The target is a bacterial nucleotidyltransferase domain-containing protein: MKTCIVPLFTELISIAMKTVGLAEPLRDALAPLAAKITAAFAYGSVAKRSDTAISNIDLMVISDSVIYADVYAALEPVSSRLGRTVNPTVYRRQQLARRVKKGAAFTTRVLQQPKIWLIGSEDVLPA

Starting nanobody, numbered sequentially along the chain: QVQLQESGGGLVQPGGSLRLSCAASGTFLDLGTVGWYRQAPGKERELVASIDRFGDTEYAESVEGRFTISRDNVKNTLYLQMNSLKPEDTAMYYCRDDNYNSWGQGTQVTVSS

The predicted pose of the binder on its target:
């Protein structure tokens, strides 16, 4: 939770700039894998703009060929540079679709919340 | 290096129960999706059950209500409780870790009278 209410306009701009600033280095780190990634986005406190400078950065990655090990290796340098842990979760497209179809509570909740898009967009996610 | 070691297979009569275990090293089973697959002679390997990082589970229709997947993060072990076993459940059962594209060697389950 944010610890203060500041002048509305300045604080909202600062939060937006911090959010945008995180997207570029993360997107750059994933660039070598981007052709094999269907979708990648940050979620959780960073995407809700409720994070602190030391909060973990939660990513969801959807790919039929890229695995956790690949993503972790690609993100390690940026995680070190930011001083923040980046936690990827990787699903194959059909794995995610099946969980959404059956109403999986946690996965569905993540997909219905704000996202900072790195690769792809909302239209590639299952309905 | 990731190693997955299945155990708990065997011969059982129809209606019986077995519990499969998969002990992991070189990875943590709660990093992502892990699961059990099976392959009967002459058939393709199929998903039996999986559990994702968030604890959400999925089951093949043929086993729903009879099998239960679980994960013990302290022991770094994946389980499959198999109840009300049928001859159709006869197969080699494999543990899989999606995070490192790793498979165990398999454990045989045979359901026969």
């Amino acid at each position: 939770m944010k610890t203060c209410i500041v002048p509305l306009f300045t604080e909202l701009i600062s939060i937006a700039m911090k959010t945008v600033g995180l997207a570029e280095p993360l997107r750059d780190a994933l660039a070598p894998l981007a052709a094999k990634i269907t979708a990648a986005f940050a979620y959780g406190s960073v995407a809700k703009r409720s994070d602190t400078a030391i909060s973990n950065i939660d990513l969801m990655v959807i790919s039929d060929s890229v695995i956790y090990a690949d993503v972790y290796a690609a993100l390690e340098p940026v995680s070190s540079r930011l001083g923040r842990t980046v936690n990827p979760t990787v699903y194959r497209r059909q794995q995610l679709a099946r969980r959404v179809k059956k109403g999986a509570a946690f996965t569905t909740r993540v997909l219905q919340q704000p996202k900072i898009w790195l690769i792809g967009s909302e239209d590639v996610l299952p309905a | 290096q990731v190693q997955l070691q299945e155990s708990g297979g065997g011969l059982v009569q129809p209606g019986g129960s077995l519990r499969l275990s998969c002990a992991a090293s070189g990875t943590f089973l709660d990093l992502g999706t892990v699961g059990w697959y099976r392959q009967a002679p002459g058939k393709e390997r199929e998903l039996v059950a999986s559990i994702d990082r968030f604890g959400d589970t999925e089951y093949a229709e043929s086993v729903e209500g009879r099998f239960t997947i679980s994960r013990d993060n302290v022991k770094n072990t994946l389980y499959l409780q198999m109840n009300s076993l049928k001859p159709e459940d006869t197969a080699m059962y494999y543990c899989r870790d999606d995070n490192y594209n790793s498979w165990g060697q398999g454990t045989q389950v045979t359901v026969s009278s």

Every structure and binding effect described here is computed rather than measured.

## Design 1: F54->Y

Binder F54, in CDR2, rests against target M60, T89, Y91 and F106. How does F54->Y compare on binding with the template, the best design so far?

Prediction: Far behind it. Y54 hydrogen-bonds to target Y43 and T89 but loses M60 and Y91, while binder Y100 leaves target Y68. The hydroxyl may suit this largely nonpolar patch poorly.

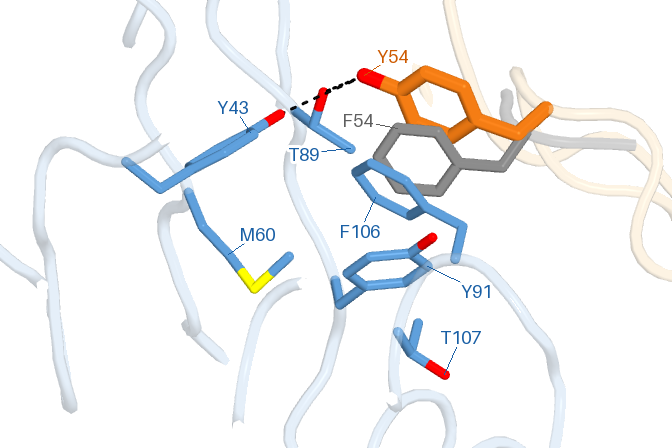
F54->Y, with the old side chain gray, the new one orange, and target residues including Y43, T89 and F106 blue. These views use one predicted model apiece and draw its polar contacts as dashes; a bond that most other predictions lack is treated as absent in the text.

## Design 2: L31->R and D98->N

Binder L31, in CDR1, touches target Y68. Binder D98, in CDR3, forms a salt bridge with target R92 and a hydrogen bond with Q95. How do L31->R and D98->N affect the favorability of binding?

Prediction: It drops sharply, and no reliable pose emerges. Losing the salt bridge could contribute, but either mutation may be responsible.

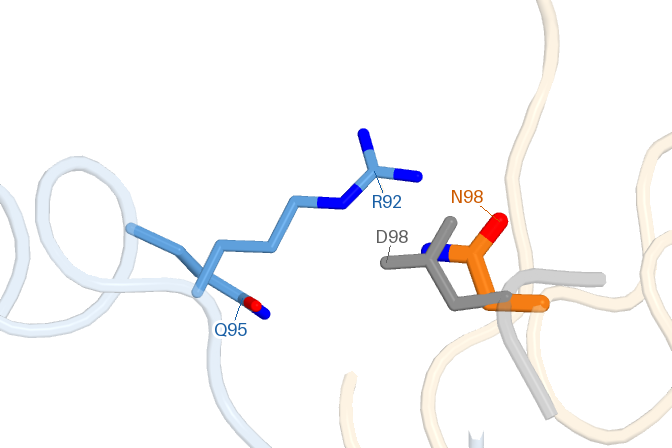
D98->N beside target R92 and Q95.

## Design 3: E58->Q

Binder E58, in CDR2, forms salt bridges with R98 and R99 on a target helix. Would E58->Q be a gain or a loss for binding?

Prediction: A large loss, leaving the binder's placement uncertain. Glutamine keeps the size but removes the charge, suggesting that the charge matters.

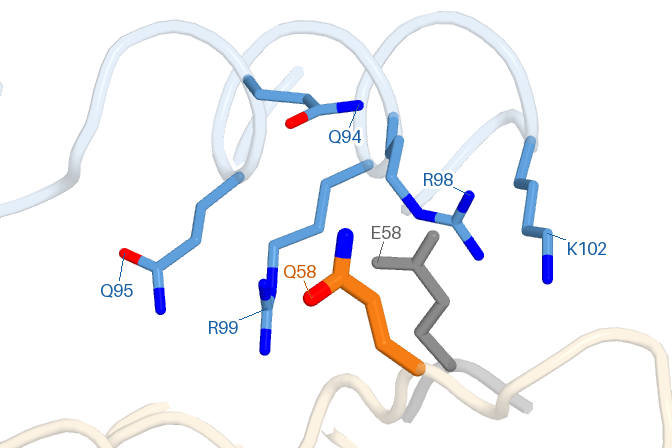
E58->Q near target R98, R99 and K102.

## Design 4: R53->F and D98->R

Binder R53, in CDR2, hydrogen-bonds to target T89 and the P88 backbone, while binder D98 pairs with target R92. Is R53->F with D98->R worth pursuing?

Prediction: No, modelled binding is far worse, with no dependable pose. Phenylalanine cannot make those hydrogen bonds, and the new arginine may repel target R92, though their effects cannot be separated.

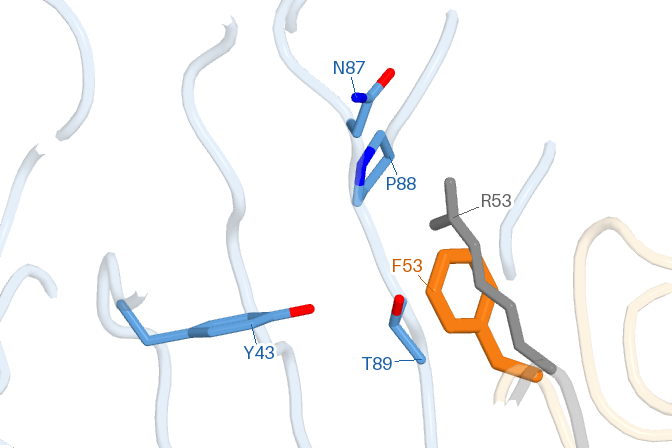
R53->F, laid onto the template's pose, near target P88 and T89.

## Design 5: D98->I

D98->I alone replaces the binder's partner for target R92 and Q95. How does it stack up against the template?

Prediction: Far behind, with no settled binding position. All three designs lacking this aspartate fare badly, consistent with target R92 needing an acidic partner.

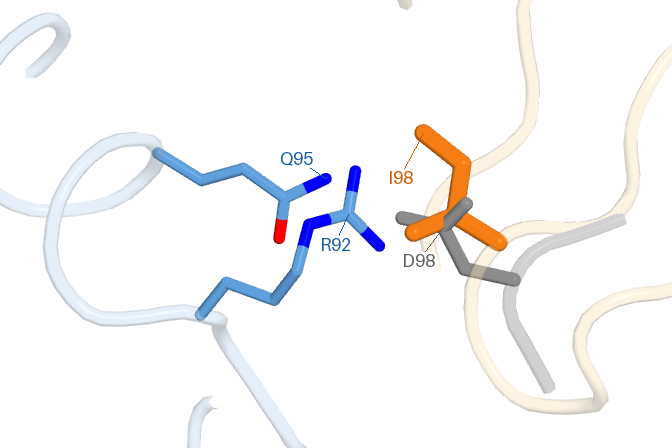
D98->I, overlaid on the template's pose, beside target R92 and Q95.

## Design 6: T57->I and R96->L

The backbone of binder T57, in CDR2, hydrogen-bonds to target K102. Binder R96, in CDR3, sits near the likewise positive target R92. What do T57->I and R96->L do to the favorability of binding?

Prediction: It goes down. I57 only grazes target R99, and L96 makes no lasting contact. Target R99 gains a backbone hydrogen bond with binder D56 but loses its salt bridge with binder E58. The lost bonds may outweigh any relief from repulsion.

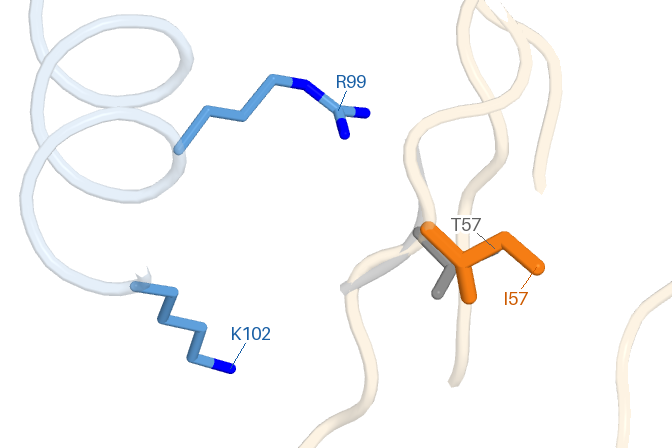
T57->I near target R99 and K102.

## Design 7: D52->E and R53->S

Binder D52, in CDR2, hydrogen-bonds to target Y91 and pairs with R99. Its neighbor R53 bonds to target P88 and T89. Would D52->E with R53->S be a gain or a loss?

Prediction: A large loss, with the pose unresolved. Glutamate may be too long here, or serine too short to reach the target strand.

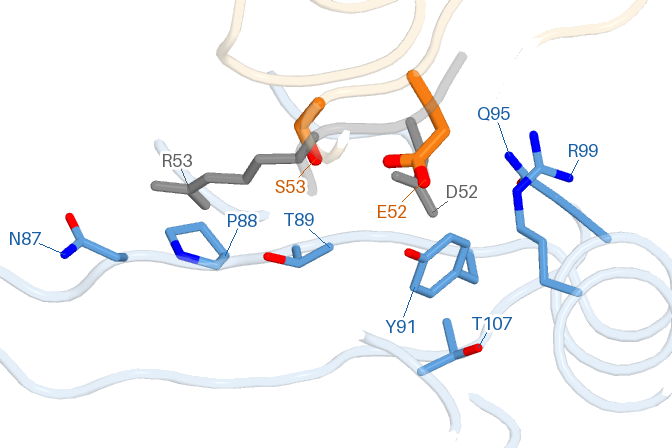
D52->E and R53->S with target P88, T89, Y91 and R99.

## Design 8: D30->S

Binder D30, in CDR1, has no consistent contact with the target. Is D30->S worth pursuing?

Prediction: No, it is expected to bind far worse and cannot be placed reliably. The contacts do not explain why.

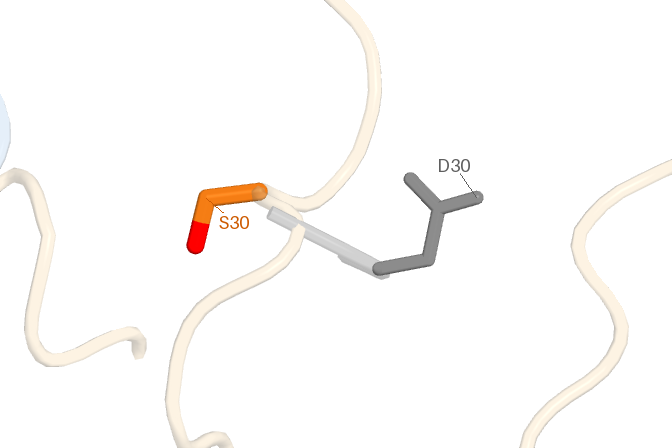
D30->S, laid onto the template's pose, with no target residue close enough to draw.

## Design 9: E58->H

E58->H replaces the binder glutamate that bridges target R98 and R99. Where does it stand against the template?

Prediction: Far behind, without a convincing pose. Histidine is mostly neutral, so this result, like glutamine's, points to a need for negative charge.

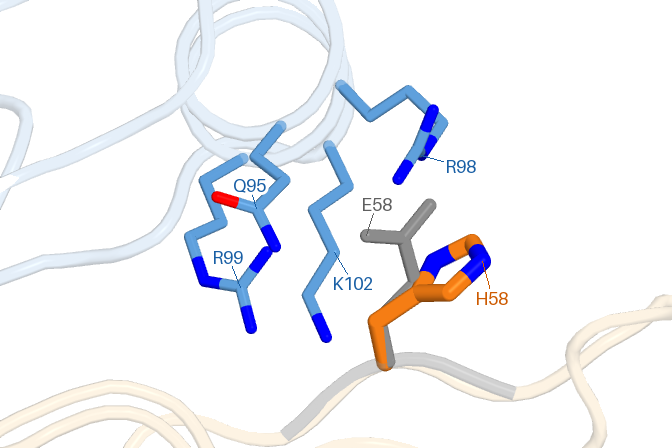
E58->H, overlaid on the template's pose, near target R98 and R99.

## Design 10: D56->E

The template is still the starting nanobody, whose CDR2 residue D56 touches A104 in a target loop. How does D56->E affect the favorability of binding?

Prediction: It goes up, and this design becomes the template. E56 touches target R99, K102 and A104, forming a salt bridge with K102, probably thanks to its longer reach. Elsewhere, target Q95 trades a hydrogen bond with binder D98 for one with T33, and binder S50 loses its bond to target R99.

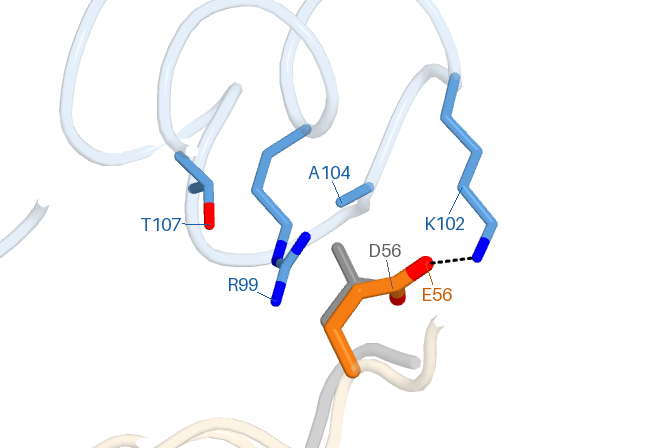
D56->E among target R99, K102, A104 and T107.

## Design 11: S50->D and E58->D

Binder S50, in CDR2, now lacks a stable contact, while E58 pairs with target R98 and R99. Would S50->D with E58->D be a gain or a loss?

Prediction: A gain, and both mutations carry forward. D50 forms a salt bridge with target R99, and D58 keeps the one with R98. Binder framework residue Y37 also gains a hydrogen bond to target R92. Giving each arginine a separate acid may help, though neither mutation is tested alone.

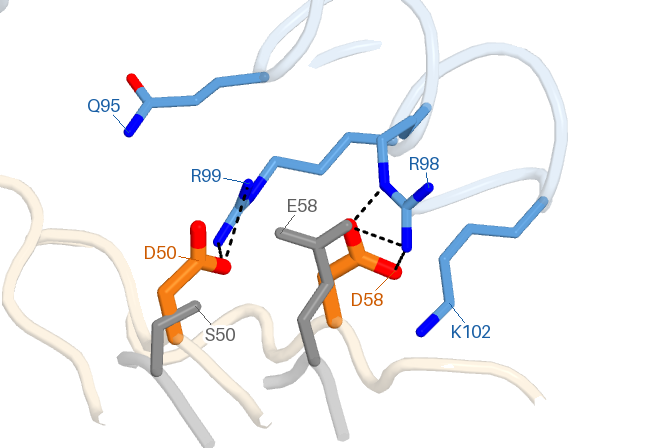
S50->D and E58->D near target R98 and R99.

## Design 12: D58->E and Y59->R

Binder D58 pairs with target R98, which also hydrogen-bonds to the backbone of binder Y59, in CDR2. Is D58->E with Y59->R worth pursuing?

Prediction: No, computed binding is worse. E58 touches target R98, R99 and K102, but its salt bridge moves to K102, and R59 finds no steady partner. A looser hold on target R98, from either mutation, may be the cause.

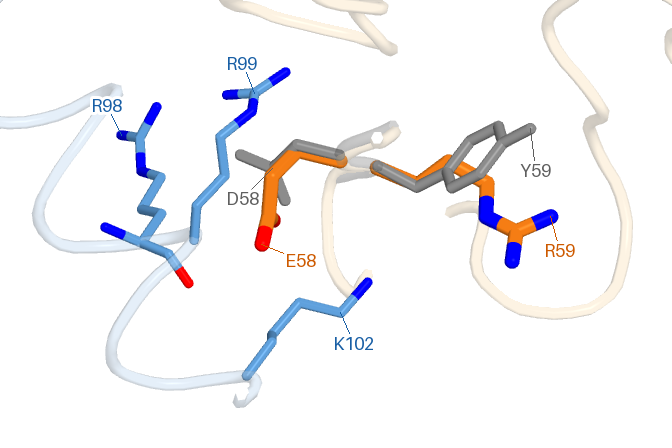
D58->E and Y59->R beside target R98, R99 and K102.

## Design 13: F54->W

In the template, binder F54 lies against target T89, Y91 and F106. How does F54->W stack up?

Prediction: Roughly level, so the template keeps F54. W54 touches only target F106, and binder E56 loses the hydrogen bonds it now makes to target T107. The larger, mostly nonpolar ring may compensate, though the contacts do not establish this.

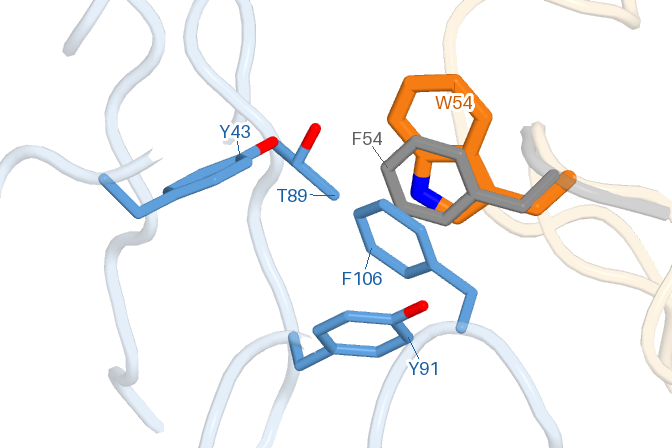
F54->W with target Y43, T89, Y91 and F106.

## Design 14: T33->I

Binder T33, in CDR1, sits against target Q95. What does T33->I do to the favorability of binding?

Prediction: It rises, and I33 joins the template. Isoleucine keeps the contact with target Q95 and adds Y91, whose ring probably suits a larger nonpolar neighbor.

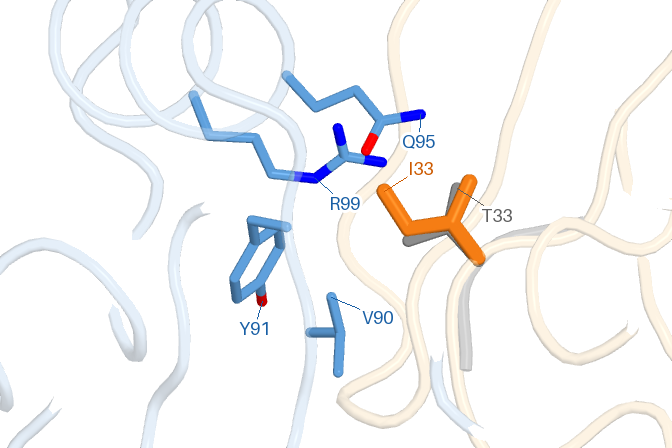
T33->I near target Y91 and Q95.

## Design 15: I33->G

Binder I33 contacts target Y91 and Q95. Would I33->G be a gain or a loss?

Prediction: A large loss. G33 keeps neither contact, binder R53 loses its bond to target P88 and its packing against T89, and binder E56 drops a bond to target T107. Removing the side chain likely leaves a gap and may loosen the nearby loops.

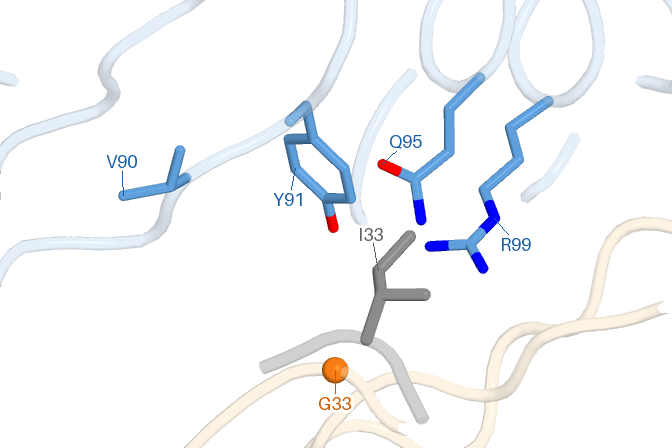
I33->G near target Y91 and Q95.

## Design 16: L31->F

Binder L31 leans on Y68, in a target helix. Is L31->F worth pursuing?

Prediction: No, it is expected to bind worse, so L31 stays. F31 only brushes target Y68, and binder E56 loses a hydrogen bond to target T107. The rigid ring may fit less well than leucine.

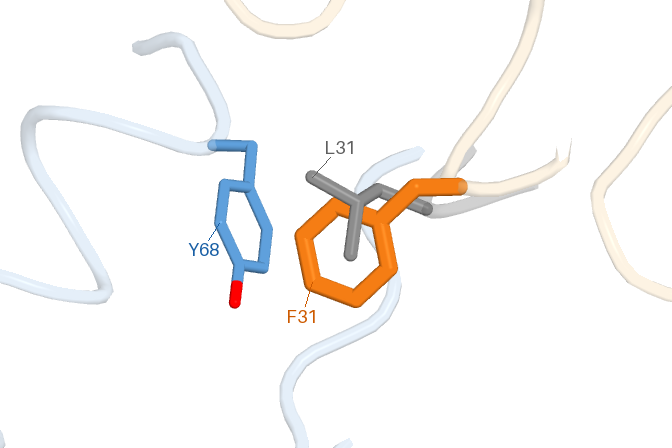
L31->F beside target Y68.

## What this target wants

Design 14 is the best overall, carrying T33->I, S50->D, D56->E and E58->D. It is predicted to bind far better than the start, with a confidently modelled interface.

Final sequence: QVQLQESGGGLVQPGGSLRLSCAASGTFLDLGIVGWYRQAPGKERELVADIDRFGETDYAESVEGRFTISRDNVKNTLYLQMNSLKPEDTAMYYCRDDNYNSWGQGTQVTVSS

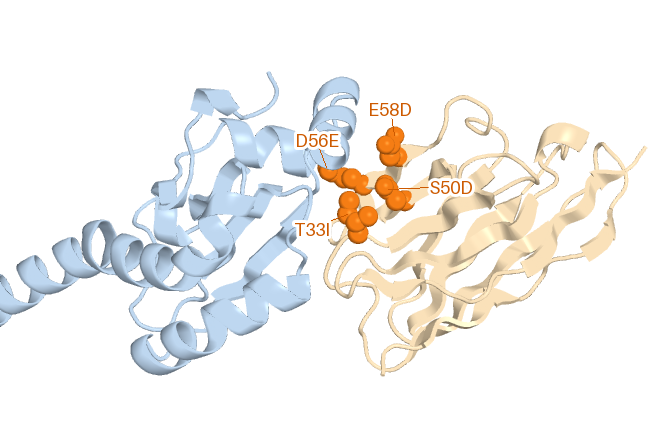
The final complex, with the target pale blue, the binder pale orange and the mutated side chains as orange spheres.

The predictions favor acids facing the target's arginines: binder D50 and D52 at target R99, binder D58 at target R98, and binder D98 at target R92. They prefer glutamate at binder position 56, which in the final complex hydrogen-bonds to target T107 and the backbone of A105 and F106.

They also favor well-fitted nonpolar side chains: binder L31 on target Y68, binder I33 on target Y91 and Q95, and phenylalanine or tryptophan at binder position 54 on target F106. Binder R53 supplies hydrogen bonds to target P88 and T89, and binder N99 makes a backbone bond to target A69.

The predictions argue against removing the binder's charge at 58 or 98, and against tyrosine at 54, glycine at 33 or phenylalanine at 31. They also favor keeping binder D30, despite its lack of a steady contact.